Interviewer: Which surface of the target does the binder cover?

Designer: A mostly helical face, mixing hydrophobic and charged side chains, on a TetR-like C-terminal domain-containing protein from Lacrimispora celerecrescens. All structures and binding effects here are computed and would need experiments to confirm them.

Interviewer: The target sequence is MNRIGNSFKPLNVSIFPNSKLGVCKPAGPFNAGTFLNNKACSAQLSNLSDFLETDKGRVITELIAQGQFDQDVANAYRTRYFAPRRLAAREILQRGLDRGELKKEMDIELSIDFIFTPLFYRMLVTGDEIDSDFIKNVVVCILEGIKV

The starting 74-residue minibinder is MSDSKEIAKKILKLLKEADETGDEEEKEKLYEKIHDIVDSASSDGLLDIAKIFLKAPDLSDESFEDFFDEFFPF

Co-folded model of the target and the binder:
Amino acid sequence: MNRIGNSFKPLNVSIFPNSKLGVCKPAGPFNAGTFLNNKACSAQLSNLSDFLETDKGRVITELIAQGQFDQDVANAYRTRYFAPRRLAAREILQRGLDRGELKKEMDIELSIDFIFTPLFYRMLVTGDEIDSDFIKNVVVCILEGIKV
Amino acid sequence: MSDSKEIAKKILKLLKEADETGDEEEKEKLYEKIHDIVDSASSDGLLDIAKIFLKAPDLSDESFEDFFDEFFPF
């Protein structure tokens, strides 16, 4: 264990308050900007995929696995971890609806499910590779379904 | 297991102190200590700590969200 020997909190986290909250903010798959850009959506899902491959990301997937036989764990991560992240995605989609960029009849909760499900299905169930082409295709499918 | 419980208690104490302080410099120092603990933990240890926090009855929603937003941003 030599993180201390590497001395190295990321400069963004330790020294610049904006690094915890600002430019490098990783709060969900979408930033505060517009949802309409396929390249931006692909970048956000790629960031999620990269995070899920880290040790911390693996903790999240292990919690999901344990939630299959421990209902208290499942209830806890649903309400305390995933619900706040869904709120962030919901707010971005709601702004797209308010601006007239998304179909008025769109099911917002189902759309959030579609954004995340293909990544988690491959990661948790099939083991199939999540590469850039897959993520781009997922984004195209979702945006074609909900954009005006 | 028992080590994970003591580590979780230490992190919880630091989170409560960070939540209670109005001094941003002190808050950053407290989060630096939490980062050191988290970065030192094995994957199994971190899983145990996360399970303890998910079920903790005394942890405020703000302290929980601050911890998970910092270390589990997605």
């Amino acid at each position: 264990m030599n993180r201390i020997g590497n001395s190295f909190k990321p400069l963004n986290v330790s020294i610049f308050p904006n690094s915890k909250l600002g430019v490098c903010k990783p709060a969900g798959p979408f930033n505060a900007g517009t949802f309409l850009n396929n390249k931006a959506c692909s970048a956000q899902l790629s960031n999620l995929s990269d995070f899920l491959e880290t040790d911390k990301g693996r903790v999240i997937t292990e919690l999901i696995a344990q939630g299959q036989f421990d209902q208290d764990v499942a209830n806890a991560y649903r309400t305390r971890y995933f619900a706040p992240r869904r709120l962030a995605a919901r707010e971005i989609l709601q702004r797209g609806l308010d601006r007239g960029e998304l179909k008025k009849e769109m099911d917002i909760e189902l759309s959030i499910d579609f954004i995340f499900t293909p990544l988690f299905y491959r990661m948790l169930v099939t083991g199939d590779e999540i590469d850039s082409d897959f993520i781009k295709n997922v984004v195209v499918c979702i945006l074609e379904g909900i954009k005006v | 297991m028992s080590d994970s419980k003591e580590i979780a208690k230490k992190i919880l104490k630091l989170l409560k102190e960070a939540d209670e302080t109005g001094d941003e410099e002190e808050k950053e120092k407290l989060y630096e200590k939490i980062h050191d603990i988290v970065d030192s933990a094995s994957s199994d240890g971190l899983l145990d700590i996360a399970k303890i926090f998910l079920k903790a009855p005394d942890l405020s929603d703000e302290s929980f969200e601050d911890f998970f937003d910092e270390f589990f941003p997605f």

What happens when the binder takes Glu28Gln, His35Leu, Val38Arg and Pro73Leu?

Designer: Pro73 rests on target Phe51. Glu28 and Val38 graze target Lys20 and Lys56 respectively, and His35 has no steady partner. Predicted affinity is lower, with no reliable pose. Losing proline may loosen the binder's tail, but the mutations can't be separated.

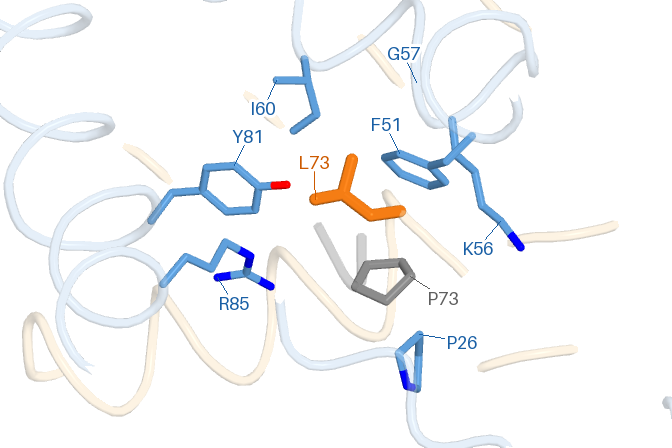
Pro73Leu overlaid on the earlier pose near target Phe51 and Tyr81, with the old side chain gray, the new one orange and target residues blue. The close-ups each come from a single predicted structure, whose polar contacts are dashed; the text goes by what most predictions agree on, which may be fewer bonds.

Interviewer: And Phe74Glu alone?

Designer: This terminal phenylalanine lies against target Gly28, Asn47, Leu48 and Phe51, its backbone hydrogen-bonding to Tyr81 and Arg85. Predicted affinity is much lower than for the reference, the best design so far. The pose is uncertain, but a carboxylate probably suits this greasy site poorly.

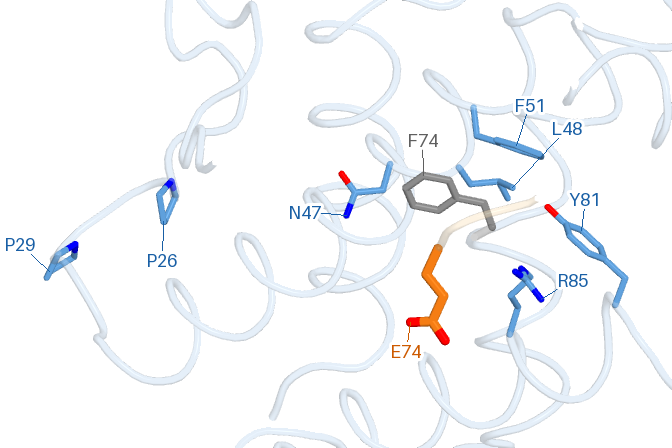
Phe74Glu near target Leu48, Phe51 and Tyr81.

Interviewer: What about Tyr31Phe, Leu46Tyr, Phe53Tyr and Pro73Leu?

Designer: Tyr31 brushes target Lys20, Leu46 brushes Lys56 and Val59, Phe53's backbone bonds to Arg80, and Pro73 meets Phe51. The variant has far lower predicted affinity and no dependable placement. Pro73Leu recurs, which makes it a suspect, though never an isolated one.

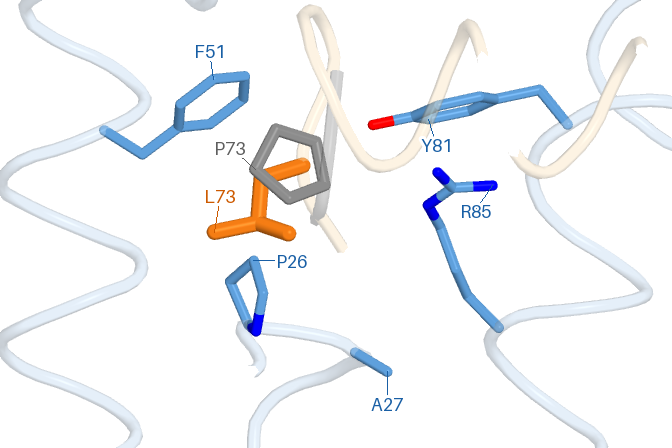
Pro73Leu overlaid on the earlier pose near target Pro26 and Phe51.

Interviewer: Take Glu28Leu, Phe68Asp, Asp69Leu and Phe72Met.

Designer: Glu28 skims target Lys20, Phe68 contacts Tyr81, and Asp69 forms a salt bridge with Arg85. Phe72 touches target Phe51, Lys56, Val59, Ile60 and Tyr81, with backbone bonds to Tyr81 and Arg85. Predicted affinity comes out lower, and the pose is unresolved. Giving up aromatic packing and a charge pair together may be the cost.

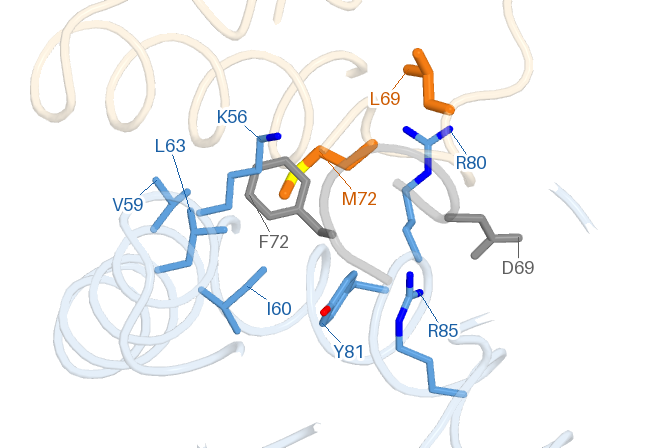
Phe72Met and Asp69Leu overlaid on the earlier pose near target Ile60, Tyr81 and Arg85.

Interviewer: How does Lys55Leu fare?

Designer: Lys55, on the binder's third helix, pairs with target Asp70 and leans on Asp72 and Val73. Predicted affinity is higher, so this becomes the reference. The pose shifts, and leucine keeps the Asp72 and Val73 contacts without the salt bridge. Nonpolar packing here is apparently worth more than a charge pair that water can compete for.

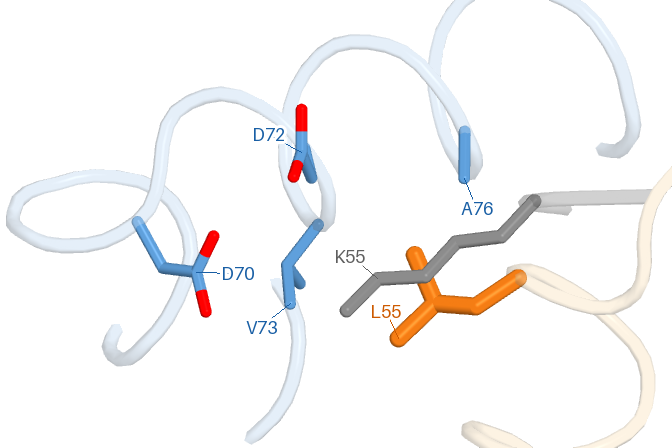
Lys55Leu beside target Asp70, Asp72 and Val73.

Interviewer: With Leu55 in place, what of Glu32Gln, Lys51Asp, Glu70Leu and Phe72Leu?

Designer: Neither glutamate has a steady partner. Lys51 lies along target Leu63 and hydrogen-bonds to Gln66, while Phe72 keeps its site by Phe51 and Tyr81. Here predicted affinity is much lower, without a trustworthy pose. A short, negative aspartate might replace lysine's long chain poorly, though that is untested alone.

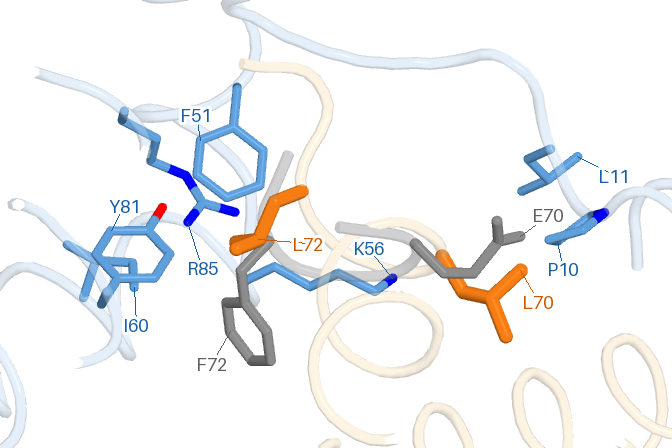
Phe72Leu and Glu70Leu overlaid on the earlier pose near target Leu11, Phe51 and Tyr81.

Interviewer: And Leu54Thr?

Designer: Leu54, on the third helix, nestles against target Leu63, Ala76 and Tyr77, and its backbone bonds to Arg80. Threonine gives far lower predicted affinity and no settled pose. Being shorter, polar and branched near the backbone, it probably can't fill that hydrophobic patch.

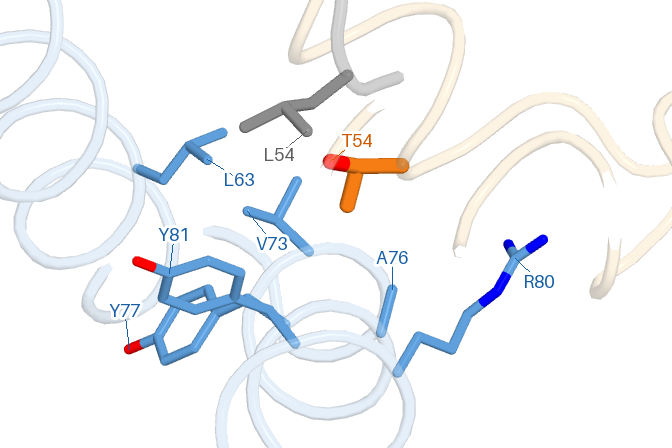
Leu54Thr among target Leu63, Ala76 and Tyr77.

Interviewer: Suppose it is Leu54Ile, with Ala56Ile and Glu70Arg.

Designer: Leu54 occupies that same patch, Ala56's backbone bonds to target Arg80, and Glu70 is unpartnered. Predicted affinity is again much lower, the placement unclear. Isoleucine preserves hydrophobicity, so shape may matter at binder position 54, but either companion could be responsible.

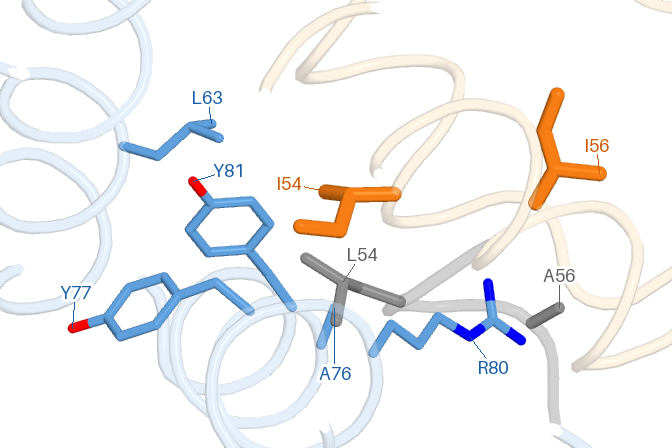
Leu54Ile and Ala56Ile near target Ala76, Tyr77 and Arg80.

Interviewer: What does Phe71Tyr do?

Designer: Phe71, on the fourth helix, presses against target Lys56. With tyrosine, predicted affinity is lower. In a shifted pose the ring only skims Lys56 and Phe51, and binder Phe74 trades its backbone bonds to target Tyr81 and Arg85 for packing. The added hydroxyl seems to unsettle the tail.

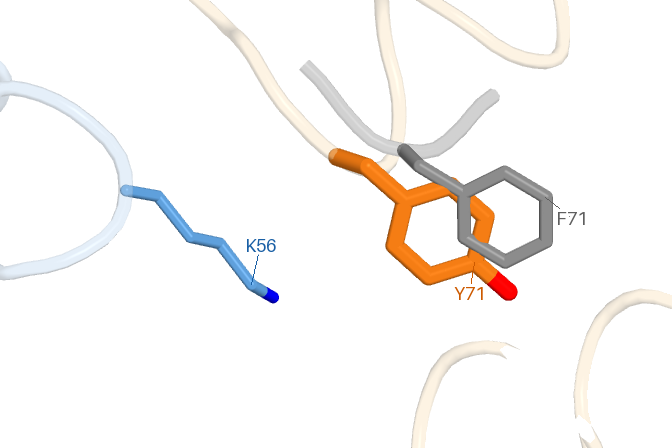
Phe71Tyr beside target Lys56, with the old binder overlaid on the new pose.

Interviewer: How about Glu24Phe, Ser60Trp and Phe74Lys?

Designer: Glu24 grazes target Lys9, and Ser60 has no lasting contact. In this reference, Phe74 sits among target Leu48, Phe51, Leu52 and Phe120. The set yields much lower predicted affinity and no credible pose. That fits a dislike of charge at binder position 74, although the new aromatics may contribute.

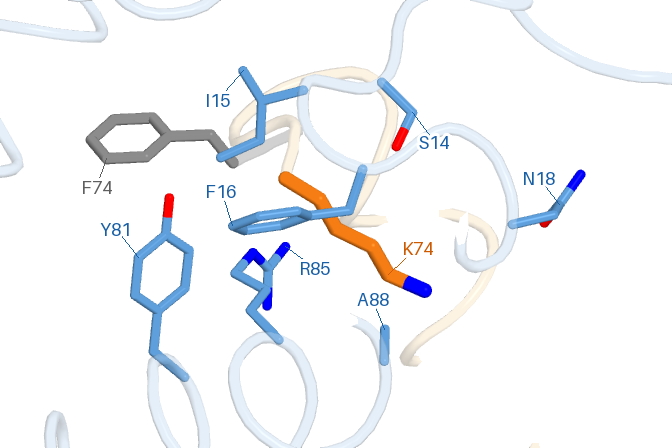
Phe74Lys overlaid on the earlier pose near target Phe16, Tyr81 and Arg85.

Interviewer: And Ser43Tyr, Leu47Tyr and Phe64Val?

Designer: Ser43 hardly reaches target Asp55, Arg58 and Val59. Leu47 covers target Val59, Glu62 and Leu63, and Phe64 lies on Arg80. Predicted affinity is higher, and all three carry forward. Tyr43 now sits against the residues serine only approached, hydrogen-bonding to target Glu62 and the Arg58 backbone. Tyr47 and Val64 keep their predecessors' partners. As the pose shifts, binder Glu65 gains target Pro84, while binder Lys51 loses its Gln66 bond. Tyrosine's reach and hydroxyl plausibly suit this partly polar surface, but the credit belongs to the set.

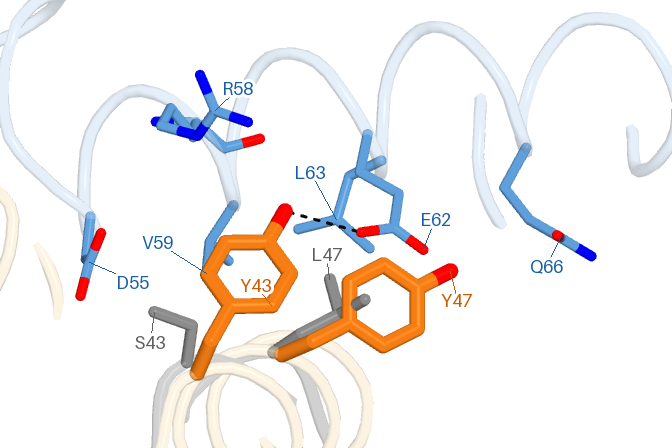
Leu47Tyr and Ser43Tyr along target Arg58, Val59, Glu62 and Leu63.

Interviewer: From there, what about Tyr43Leu, Ala50Gln, Leu55Phe and Ala56Pro?

Designer: Tyr43 makes the contacts just described, Ala50 brushes target Val59 and Leu63, Leu55 meets Asp72 and Val73, and Ala56's backbone bonds to Arg80. Predicted affinity is far lower, with the pose undetermined. Leucine lacks tyrosine's hydroxyl, and proline could distort the loop facing Arg80, so several causes are plausible.

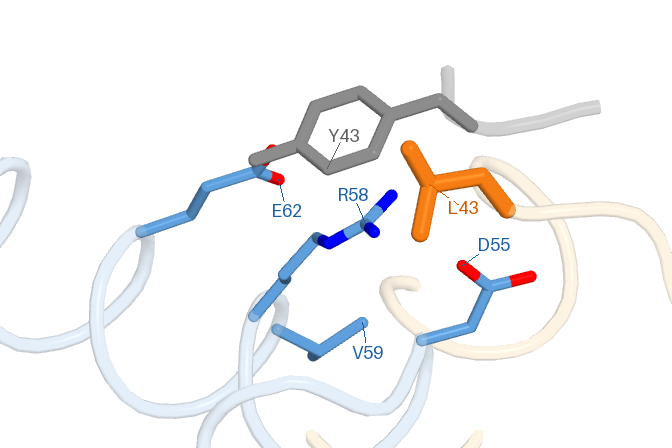
Tyr43Leu near target Asp55, Arg58, Val59 and Glu62.

Interviewer: And Leu54Arg by itself?

Designer: Leu54 still contacts target Leu63, Ala76 and Tyr77. Arginine leaves predicted affinity much lower, and no convincing pose emerges. It would put a long, charged chain into a nonpolar patch beside the target's positive Arg80. Like threonine, it suggests that the site needs a well-fitting hydrophobe.

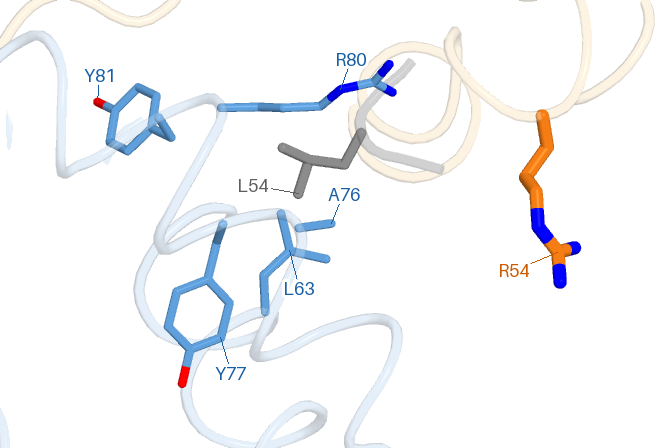
Leu54Arg overlaid on the earlier pose near target Leu63, Tyr77 and Arg80.

Interviewer: Consider Ala50Lys, Leu54Gly, Phe72Thr and Phe74Arg.

Designer: Ala50 skims target Val59 and Leu63, while Leu54 and Phe72 hold their hydrophobic sites. Phe74 now touches target Leu48, Phe51, Tyr81, Phe82 and Arg85. Much lower predicted affinity follows, without a reliable pose. Stripping nonpolar bulk from binder positions 54 and 74 probably hurts, judging by the single mutations there.

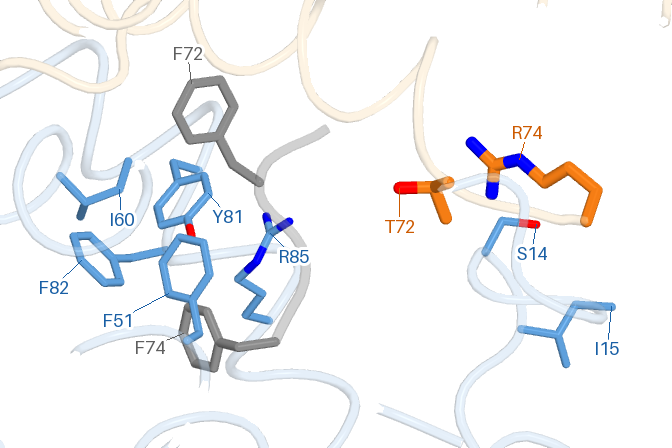
Phe74Arg and Phe72Thr overlaid on the earlier pose near target Phe51, Tyr81 and Phe82.

Interviewer: What comes of Glu65Arg, Asp69Tyr, Glu70Ile and Phe72Leu?

Designer: Glu65 lies on target Arg80 and Pro84, Asp69 pairs with Arg85, Glu70 grazes Phe8, Lys9 and Pro10, and Phe72 is placed as before. Predicted affinity is far lower. In the shifted pose, Arg65 keeps only target Pro84, Tyr69 meets Val23, Pro26 and Arg85 without a salt bridge, and Ile70 has no steady partner. Leu72 loses target Val59 and the backbone bond to Tyr81. Removing acids and adding arginine near the target's arginines may be unfavorable.

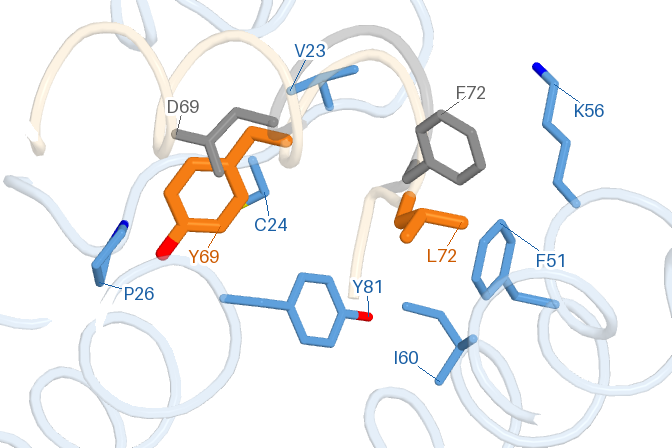
Phe72Leu and Asp69Tyr near target Pro26, Phe51 and Tyr81.

Interviewer: And Glu65Gln alone?

Designer: Starting from that same glutamate on target Arg80 and Pro84, predicted affinity is essentially unchanged, so the reference stays. Glutamine keeps both contacts and hydrogen-bonds to the target's Thr79 backbone, while binder Phe74 exchanges some partners. The gains and losses may cancel, and the negative charge appears dispensable.

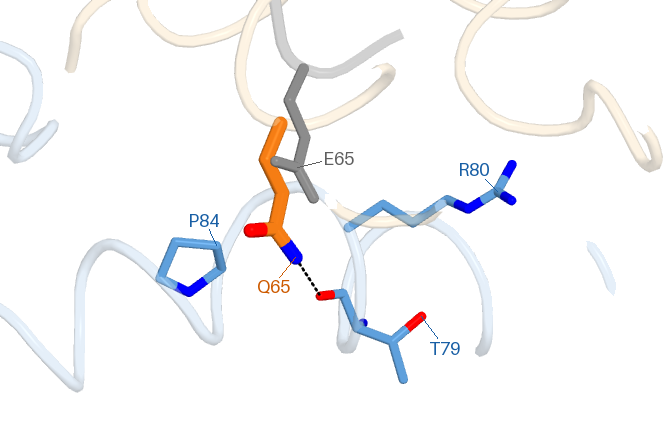
Glu65Gln beside target Thr79, Arg80 and Pro84.

Interviewer: What about Phe72Asp?

Designer: Phe72 spans target Phe51, Lys56, Val59, Ile60 and Tyr81. Predicted affinity stays about the same, and the mutation isn't kept. Aspartate only brushes target Phe51 and Arg85, but the pose shifts, with binder Glu70 forming a salt bridge to target Lys56 and binder Phe71 leaning on that lysine. The rearrangement may compensate, so the earlier losses can't simply be blamed on removing Phe72.

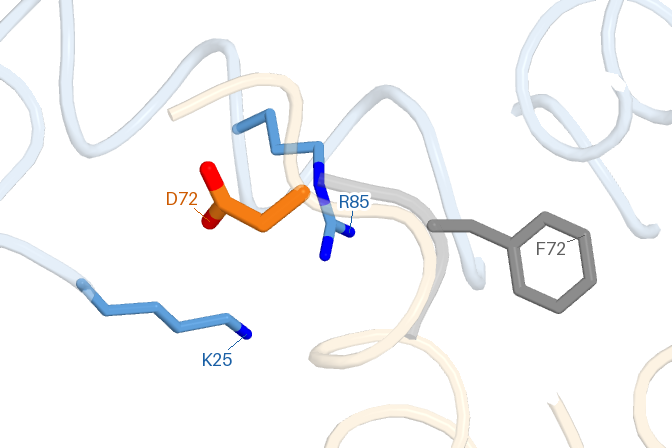
Phe72Asp near target Lys25 and Arg85, with the old binder overlaid on the new pose.

Interviewer: How do Glu28Arg, His35Phe and Phe74Met fare?

Designer: Glu28 and His35 have no steady partners, and Phe74 sits by target Leu48, Phe51, Tyr81, Phe82 and Arg85. This variant's predicted affinity is lower. The pose shifts, yet methionine keeps those partners and adds target Phe120, while Arg28 and Phe35 stay unengaged. The contacts don't explain the drop.

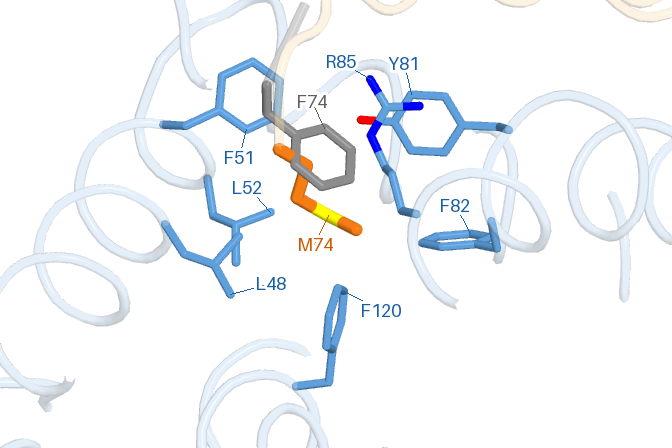
Phe74Met among target Leu48, Phe51, Phe82 and Phe120.

Interviewer: And Glu28Ile, Glu65Gln, Phe68Met and Asp69Asn?

Designer: Glu28 is unpartnered, Glu65 lies on target Arg80 and Pro84, Phe68 contacts Tyr81 with a backbone bond to Arg85, and Asp69 pairs with Arg85. Predicted affinity is higher, making this the reference. Ile28 grazes target Pro17, Gln65 adds its Thr79 backbone bond, Met68 retains only Tyr81, and Asn69 hydrogen-bonds to Arg85. The shifted pose also brings binder Tyr31 onto target Phe16. Glu65Gln was neutral alone, so the gain probably involves the others, perhaps through that added hydrophobic contact.

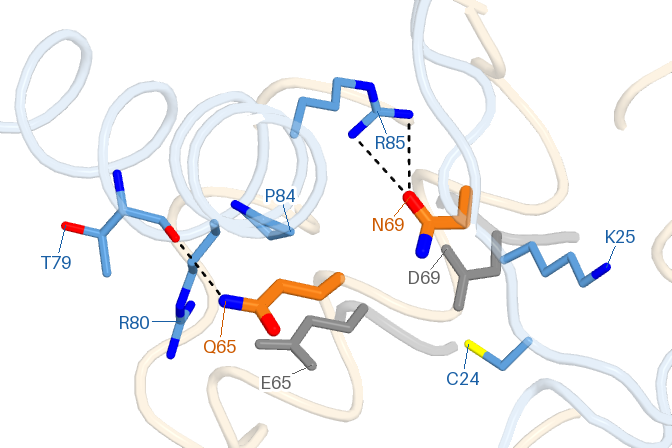
Glu65Gln and Asp69Asn near target Thr79, Arg80 and Arg85, with the old binder overlaid on the new pose.

Interviewer: Which design is best overall?

Designer: That one, with a confidently modelled interface and much higher predicted affinity than the start. It carries Glu28Ile, Ser43Tyr, Leu47Tyr, Lys55Leu, Phe64Val, Glu65Gln, Phe68Met and Asp69Asn.

Its sequence is MSDSKEIAKKILKLLKEADETGDEEEKIKLYEKIHDIVDSASYDGLYDIAKIFLLAPDLSDESVQDFMNEFFPF

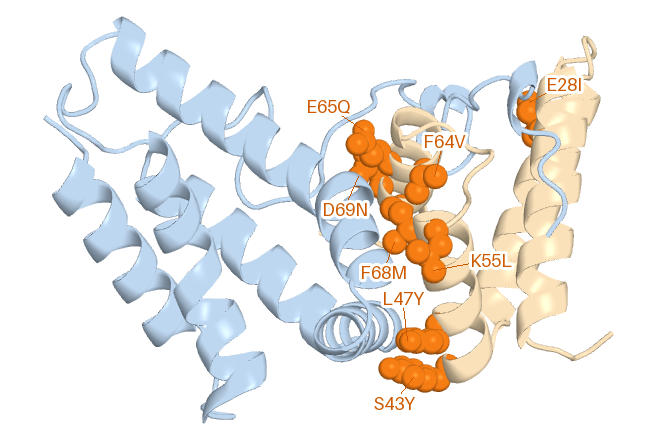
The whole final complex, with the target pale blue, the binder pale orange and side chains that differ from the start as orange spheres.

Interviewer: So what does this target want from a binder?

Designer: The predictions favor leucine at binder position 54, against target Ala76 and Tyr77, leucine at 55 by Val73, and phenylalanine at 74 by Leu48 and Phe51. They prefer phenylalanine to tyrosine at binder position 71, and single mutations support each of these choices.

From grouped mutations, they favor binder tyrosines at 43 and 47 along the target helix bearing Val59 and Glu62, with methionine at 68 on Tyr81 and neutral amides at 65 and 69 facing Thr79 and Arg85. The modelled interface also holds target Arg80 through the binder's backbone and Asp61.

They argue against polar or charged side chains at binder position 54, charge at 74 and, less certainly, replacing Pro73. Binder position 72 tolerates aspartate despite its phenylalanine's broad contact, so an extensive contact need not be an essential one.